User: The target is the putative toxin Doc from Sphingomonas: MVAEPIWLSADDVREIHDDQIAVFGGLPGEKDFGLIESAVHAPVNLYLYQGESDVLRLGVHLCHALVRNHGFLDGNKRTAAVAMIEFVAINGYLLMVPDDDAEQPILGRWVEAITAGDLSEAQLYARLAGFMRAIAG

The starting binder is a nanobody, numbered sequentially along its chain: QVQLVESGGGLVQPGGSLRLSCAASRSLSPIISVGWYRQAPGKERESVASHMRFRPPEYADSVKGRFTISRDNAKNTVYLQMNSLKPEDTAVYYCTTLDYISGETSWGQGTQVTVSS

Computed backbone of the complex, before any changes:
Amino acid sequence: MVAEPIWLSADDVREIHDDQIAVFGGLPGEKDFGLIESAVHAPVNLYLYQGESDVLRLGVHLCHALVRNHGFLDGNKRTAAVAMIEFVAINGYLLMVPDDDAEQPILGRWVEAITAGDLSEAQLYARLAGFMRAIAG
Amino acid sequence: QVQLVESGGGLVQPGGSLRLSCAASRSLSPIISVGWYRQAPGKERESVASHMRFRPPEYADSVKGRFTISRDNAKNTVYLQMNSLKPEDTAVYYCTTLDYISGETSWGQGTQVTVSS
């Protein structure tokens, strides 16, 4: 039996954002908190109305909604990336994207690409799927 | 690689309390799960408490209601509050973290807790 995913709240995403600003800097706060609320509901709606139950597809959808809605003053892309990772983690998976020597991590560059429209959700999913690992005990 | 250093252990009488601290060498921001394990002499290491972010903490049955895990990301520190201590709680206590970047569990070197009259 497939259990309904555990969803991040808008307050959870705000907490992630606060962490990102504290560590990496930038302007704290939201342009519009309603945009964050809308973004966190996007994967819930995909699950409820389109029958999507794949945790990574739901996480990618959350990430894309957060960057598209741009509800924070700074740190939208980094917050979206971390929110996706945290979402799959609370649903039982690690998303173990390799690190490279580039000045920006691979995942950050892919989130920039989806933000720019250079990468679709399907393409991001395909790149990430091989890095999913179930959390052992 | 995160280095973890536990402190706050010691000798305490039954019924007493201790608060263990675990200092991390870098930001806990990428850490999705924190935990405490313990190992008594001659026994296997066992999970005592764990806390995945945005989820309720989980505890071994033997410590429920007596122990509380918490963390303070601003201080890069994980805590274990231990109340109503029993001789059976005597062990070396280890702090653990799991981060989403490496997928590896990091372990401290441990702090001794002894509960004895």

All structures and effects on binding here come from computational prediction, not from measurement.

The first design is G103S, in the binder's CDR3, where the glycine only grazes target L94 and M96. What does serine do?

Expert: It is expected to hurt, so the starting nanobody remains the running best. The serine settles against target M96, but that added contact brings no net gain. The loop may need a backbone shape that glycine adopts more easily than other residues.

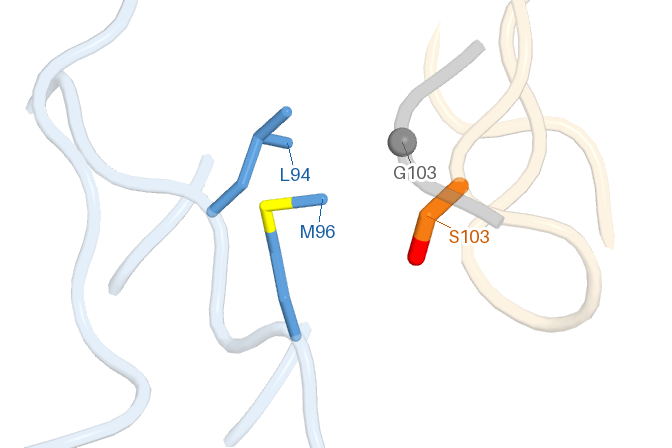
G103S beside target L94 and M96, with the old residue in gray, the new one in orange and the target's residues in blue. Here and below, any dashes link polar atoms that lie close in one sampled model; a bond that most other predictions lack is treated as absent in the text.

User: In CDR1, binder I32 rests against target A89 and L94. How does I32T fare?

Expert: This substitution is expected to help, and it is carried forward in the running best. The threonine makes no lasting contact with the target, but other contacts shift. Binder P30 now meets target D19, binder I31 meets target E86, and binder Y100 trades target I85 for A89. A smaller residue here probably lets the surrounding loops seat better.

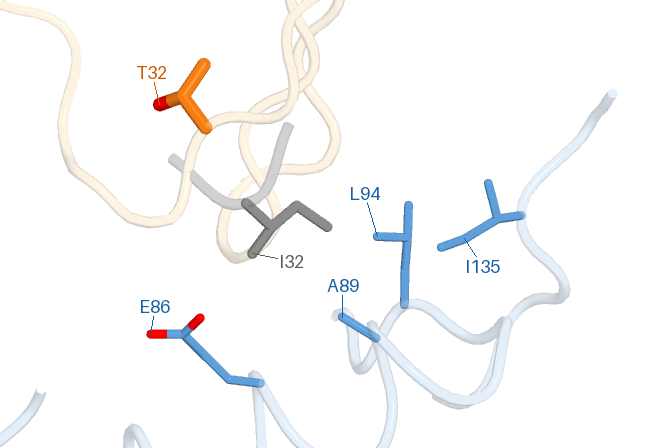
I32T with target E86, A89, L94 and I135.

User: Binder S102, in CDR3, just brushes target M96. What about S102G?

Expert: It is expected to hurt badly. The glycine forms a backbone-to-backbone hydrogen bond with target V97, yet binder M52 loses target I90 and binder R53 loses its salt bridge to target E86. Removing the side chain may free CDR3 to shift, at the expense of these CDR2 contacts.

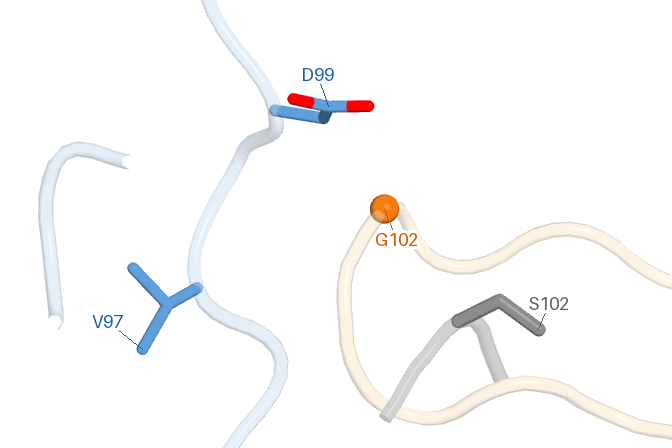
S102G with target V97 and D99.

User: Binder F54, in CDR2, lies against target L8, D12, E15, I16 and E86. Three of those are acidic, so what happens with F54R?

Expert: The change is expected to hurt. Arginine forms salt bridges with all three acids, but gives up the contacts with target L8 and I16. The new charge pairs apparently cannot make up for a ring that covers those hydrophobic side chains.

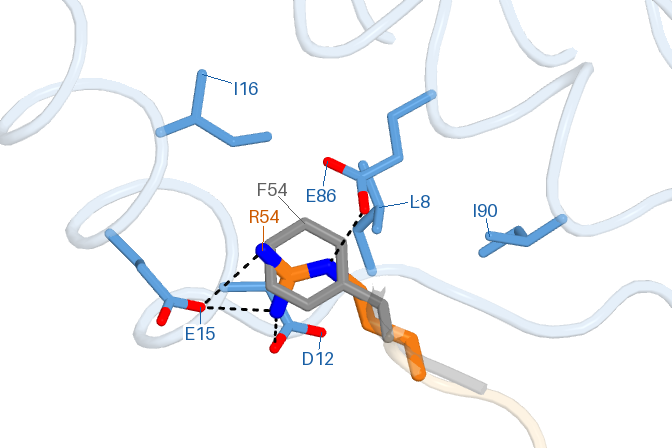
F54R among target L8, D12, E15, I16, E86 and I90.

User: Its CDR2 neighbor R53 makes salt bridges with target E15, D19 and E86. What is the prediction for R53Y?

Expert: Tyrosine is expected to hurt a great deal. The nanobody can no longer be placed reliably on the target, so there are no new contacts to describe. The likely cause is the loss of a positive charge between three carboxylates.

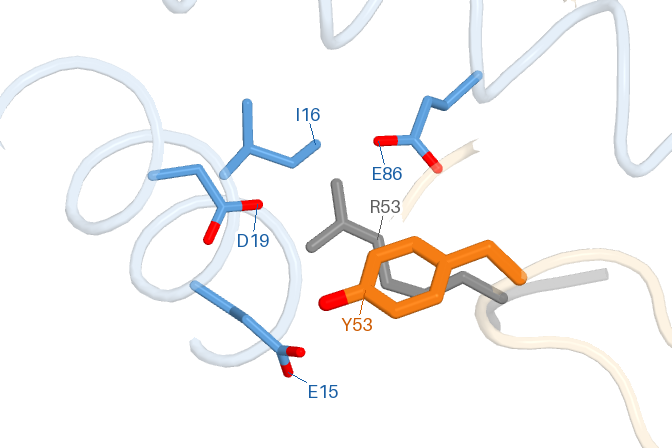
R53Y laid onto the earlier design's pose, with target E15, I16, D19 and E86.

User: Back at binder S102, with its faint contact to target M96, how does S102M do?

Expert: It is expected to hurt. Despite its length, methionine still only skims target M96, so the contacts do not explain the result. Perhaps a small polar side chain suits this part of the loop better.

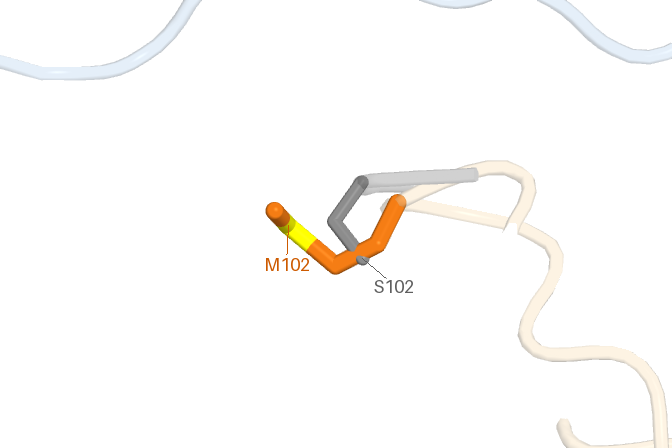
S102M, with no target residue near enough to be drawn.

User: Binder R55, in CDR2, leans on target I90. What follows from R55G?

Expert: This design is expected to hurt binding severely. Glycine holds no stable contact with the target, although binder Y100 picks up target E86. Arginine's long aliphatic stem probably supplies useful packing against the isoleucine, and glycine may also loosen the loop that presents binder R53 and F54.

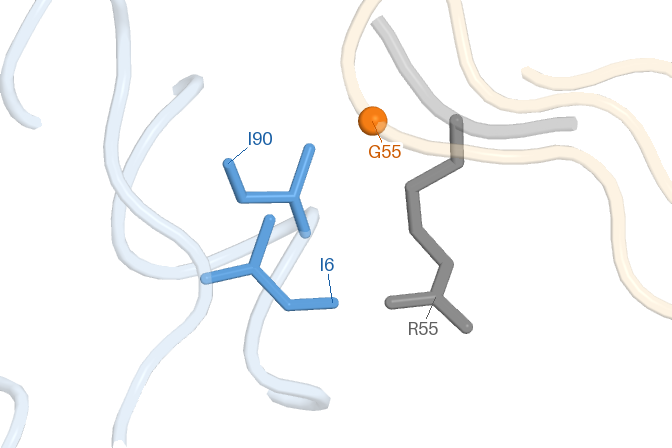
R55G with target I6 and I90.

User: Binder M52, in the same loop, also sits against target I90. And M52Y?

Expert: That is expected to hurt. The tyrosine finds no consistent partner on the target, while binder Y100 again gains target E86. A flexible methionine can likely mold itself to this hydrophobic spot in a way that a rigid ring cannot.

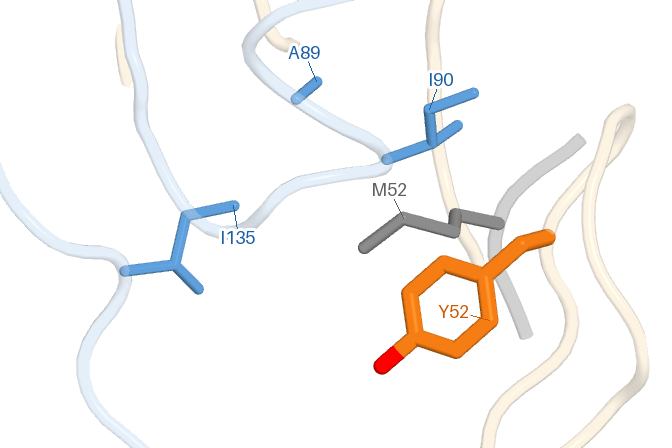
M52Y with target A89, I90 and I135.

User: F54Y adds a hydroxyl to the binder ring that contacts target L8, D12, E15, I16 and E86. What does that do?

Expert: It is expected to hurt greatly. No dependable binding arrangement emerges, so any explanation is tentative. The site may have no room for the hydroxyl, or may bury it without a well-placed hydrogen bond partner.

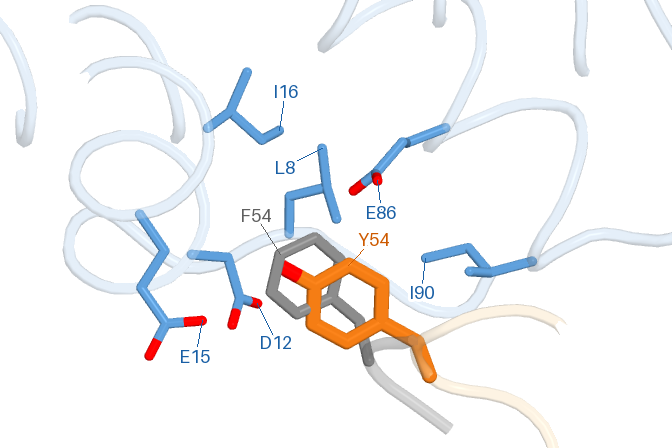
F54Y among target L8, D12, E15, I16, E86 and I90.

User: What if binder R53, paired with target E15, D19 and E86, becomes lysine in R53K?

Expert: The substitution is expected to hurt. Lysine keeps the salt bridges to target D19 and E86 but drops the one to E15. Its single amino group seems unable to span three acids as arginine's broad guanidinium group does, so shape probably matters along with charge.

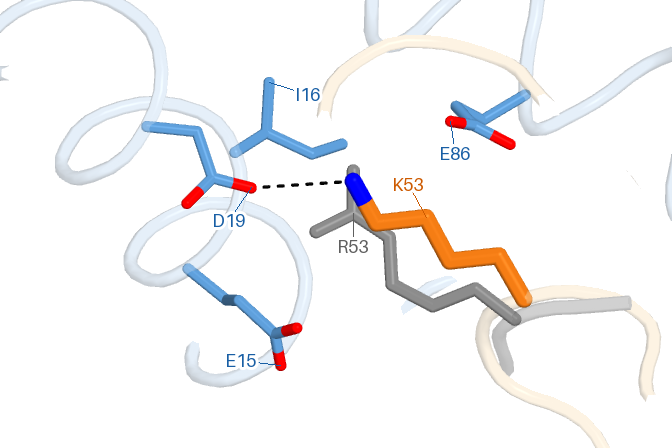
R53K with target E15, I16, D19 and E86.

User: Binder G103 lightly touches target L94 and M96. How does G103I compare with the running best?

Expert: Isoleucine is expected to hurt sharply, and the prediction yields no trustworthy placement of the nanobody. Together with the serine result, this suggests that the position needs glycine's small size or backbone freedom. A bulky, beta-branched residue offers neither.

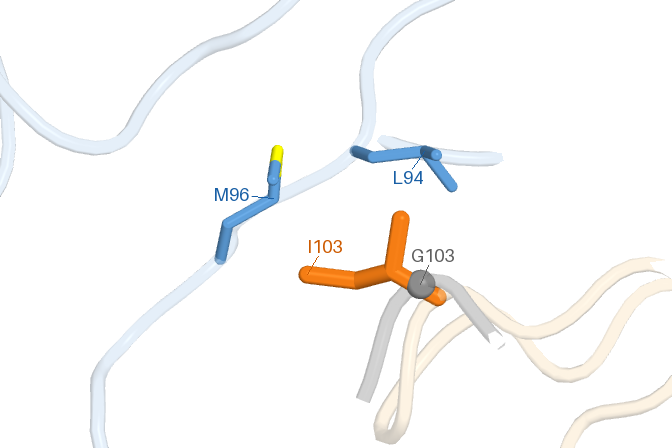
G103I beside target L94 and M96.

User: In CDR1, binder I31 lies against target E86. What comes of I31K?

Expert: It is expected to hurt. The lysine makes only glancing contacts with target Q20, V82 and E86, and forms no salt bridge. Binder Y100 also gains target E86 while losing target L94. Firm packing appears to have been exchanged for a charge that never pairs with the nearby acid.

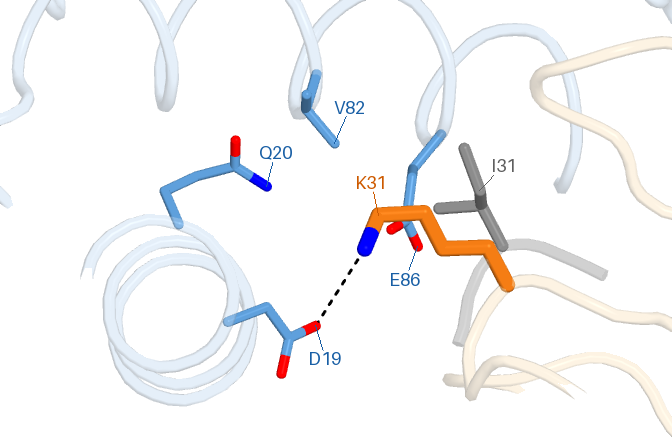
I31K with target D19, Q20, V82 and E86.

User: R53H puts histidine where the binder's arginine bridges target E15, D19 and E86. What is the outcome?

Expert: This is expected to hurt heavily. The complex is too uncertain to read contacts from. Histidine is shorter than arginine and mostly uncharged at neutral pH, so it probably lacks both the reach and the charge for these acids.

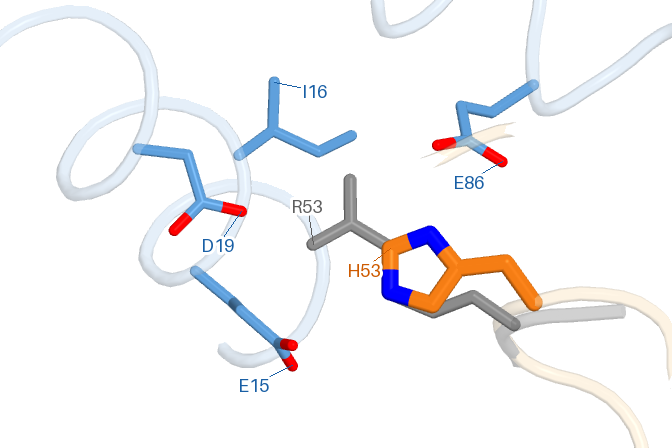
R53H with target E15, I16, D19 and E86.

User: And R53N, replacing the same arginine among the same three target acids?

Expert: Asparagine, too, is expected to hurt a great deal, again leaving the binding position unresolved. It can donate hydrogen bonds, but it is short and neutral. Of the replacements here, only lysine preserves a defined complex, which points to positive charge on a long side chain as the requirement.

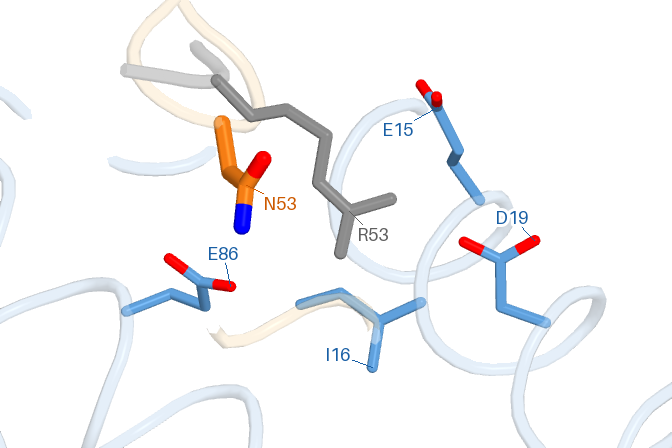
R53N with target E15, I16, D19 and E86.

User: Returning to binder F54 and its contacts with target L8, D12, E15, I16 and E86, what does F54M do?

Expert: It is expected to hurt severely. Methionine still reaches target L8, D12 and I16, but no longer E15 or E86. Hydrophobicity alone therefore seems insufficient. Taken with the arginine and tyrosine results, this suggests a site fitted to the breadth of a plain phenyl ring.

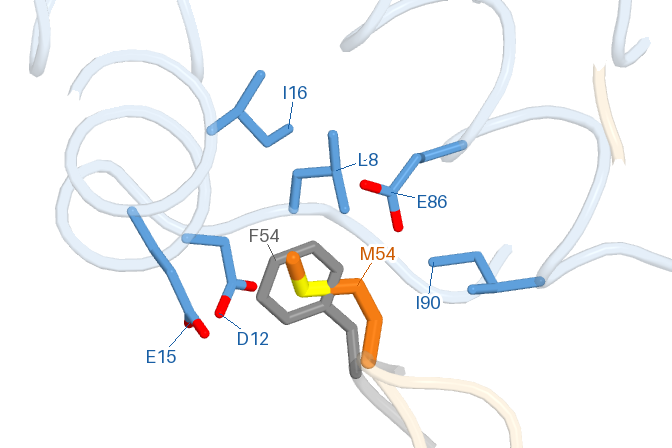
F54M among target L8, D12, E15, I16, E86 and I90.

User: In the running best, Y100 of the binder's CDR3 rests on target A89 and L94. What about Y100L?

Expert: Leucine is expected to help, and this design becomes the running best. It keeps both target A89 and L94, while binder P30 loses its contact with target D19. With the same partners before and after, the contacts alone do not explain the gain. A compact aliphatic side chain may simply fit this nonpolar patch better than a large ring with a polar tip.

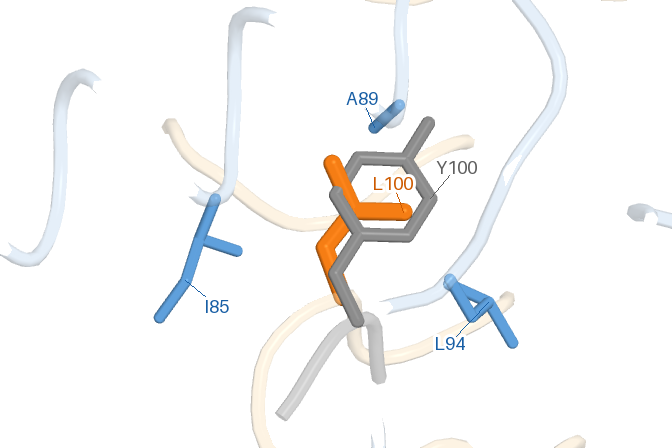
Y100L with target I85, A89 and L94.

User: On that background, binder S102 still has only marginal contact with target M96. How does S102T fare?

Expert: It is expected to make little difference, so the running best keeps serine. Threonine touches target M96 just as lightly. Since glycine and methionine both do worse than serine, a small hydroxyl-bearing residue may be what maintains the loop's shape.

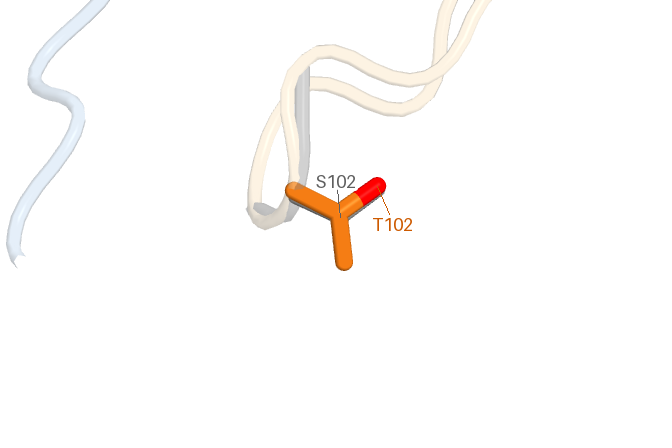
S102T, with no target residue near enough to be drawn.

User: Binder L98, also in CDR3, sits against target L94. What is predicted for L98F?

Expert: The substitution is expected to hurt. Phenylalanine still meets target L94, and binder P30 regains target D19, so no lost contact accounts for it. Possibly the larger ring nudges the nanobody into a less favorable fit.

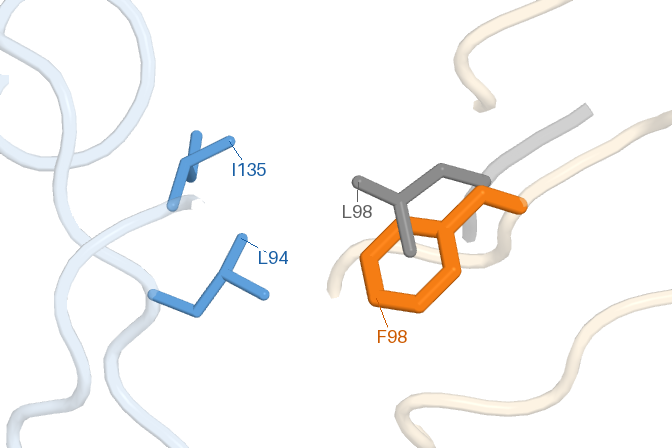
L98F with target L94 and I135.

User: Which design is best overall?

Expert: It is I32T+Y100L. Together the two substitutions are expected to help greatly relative to the starting nanobody, and the interface is predicted with confidence.

Its sequence is: QVQLVESGGGLVQPGGSLRLSCAASRSLSPITSVGWYRQAPGKERESVASHMRFRPPEYADSVKGRFTISRDNAKNTVYLQMNSLKPEDTAVYYCTTLDLISGETSWGQGTQVTVSS

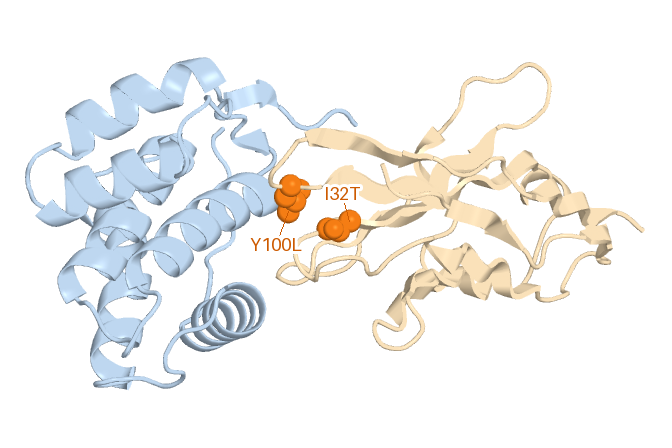
The whole final complex, with the target in pale blue, the binder in pale orange and the side chains of I32T+Y100L as orange spheres.

User: What does this target want from a binder?

Expert: The predictions favor an interface built around CDR2. Binder position 53 does best with arginine, whose charge and breadth engage target E15, D19 and E86 together. Position 54 favors phenylalanine, covering target L8 and I16 while lying against the acids around them. On either side, binder M52 packs against target A89 and I90, and binder R55 contacts target I6 and I90 and hydrogen bonds to the latter's backbone.

The target's hydrophobic patch of I85, A89 and L94 favors medium-sized aliphatic residues from CDR3. Leucine is preferred over the aromatic alternative at both binder 98 and 100, and binder I101, never varied, covers target I85. Elsewhere on the binder, the predictions favor isoleucine at 31 against target E86, threonine over isoleucine at 32, serine or threonine at 102, and glycine at 103.

They argue against neutral residues at binder 53, even close substitutes for phenylalanine at 54, glycine at 55 or 102, and added bulk at 52, 98 or 103. They also discourage trading hydrophobic packing for a positive charge merely because target acids lie nearby, as in F54R and I31K.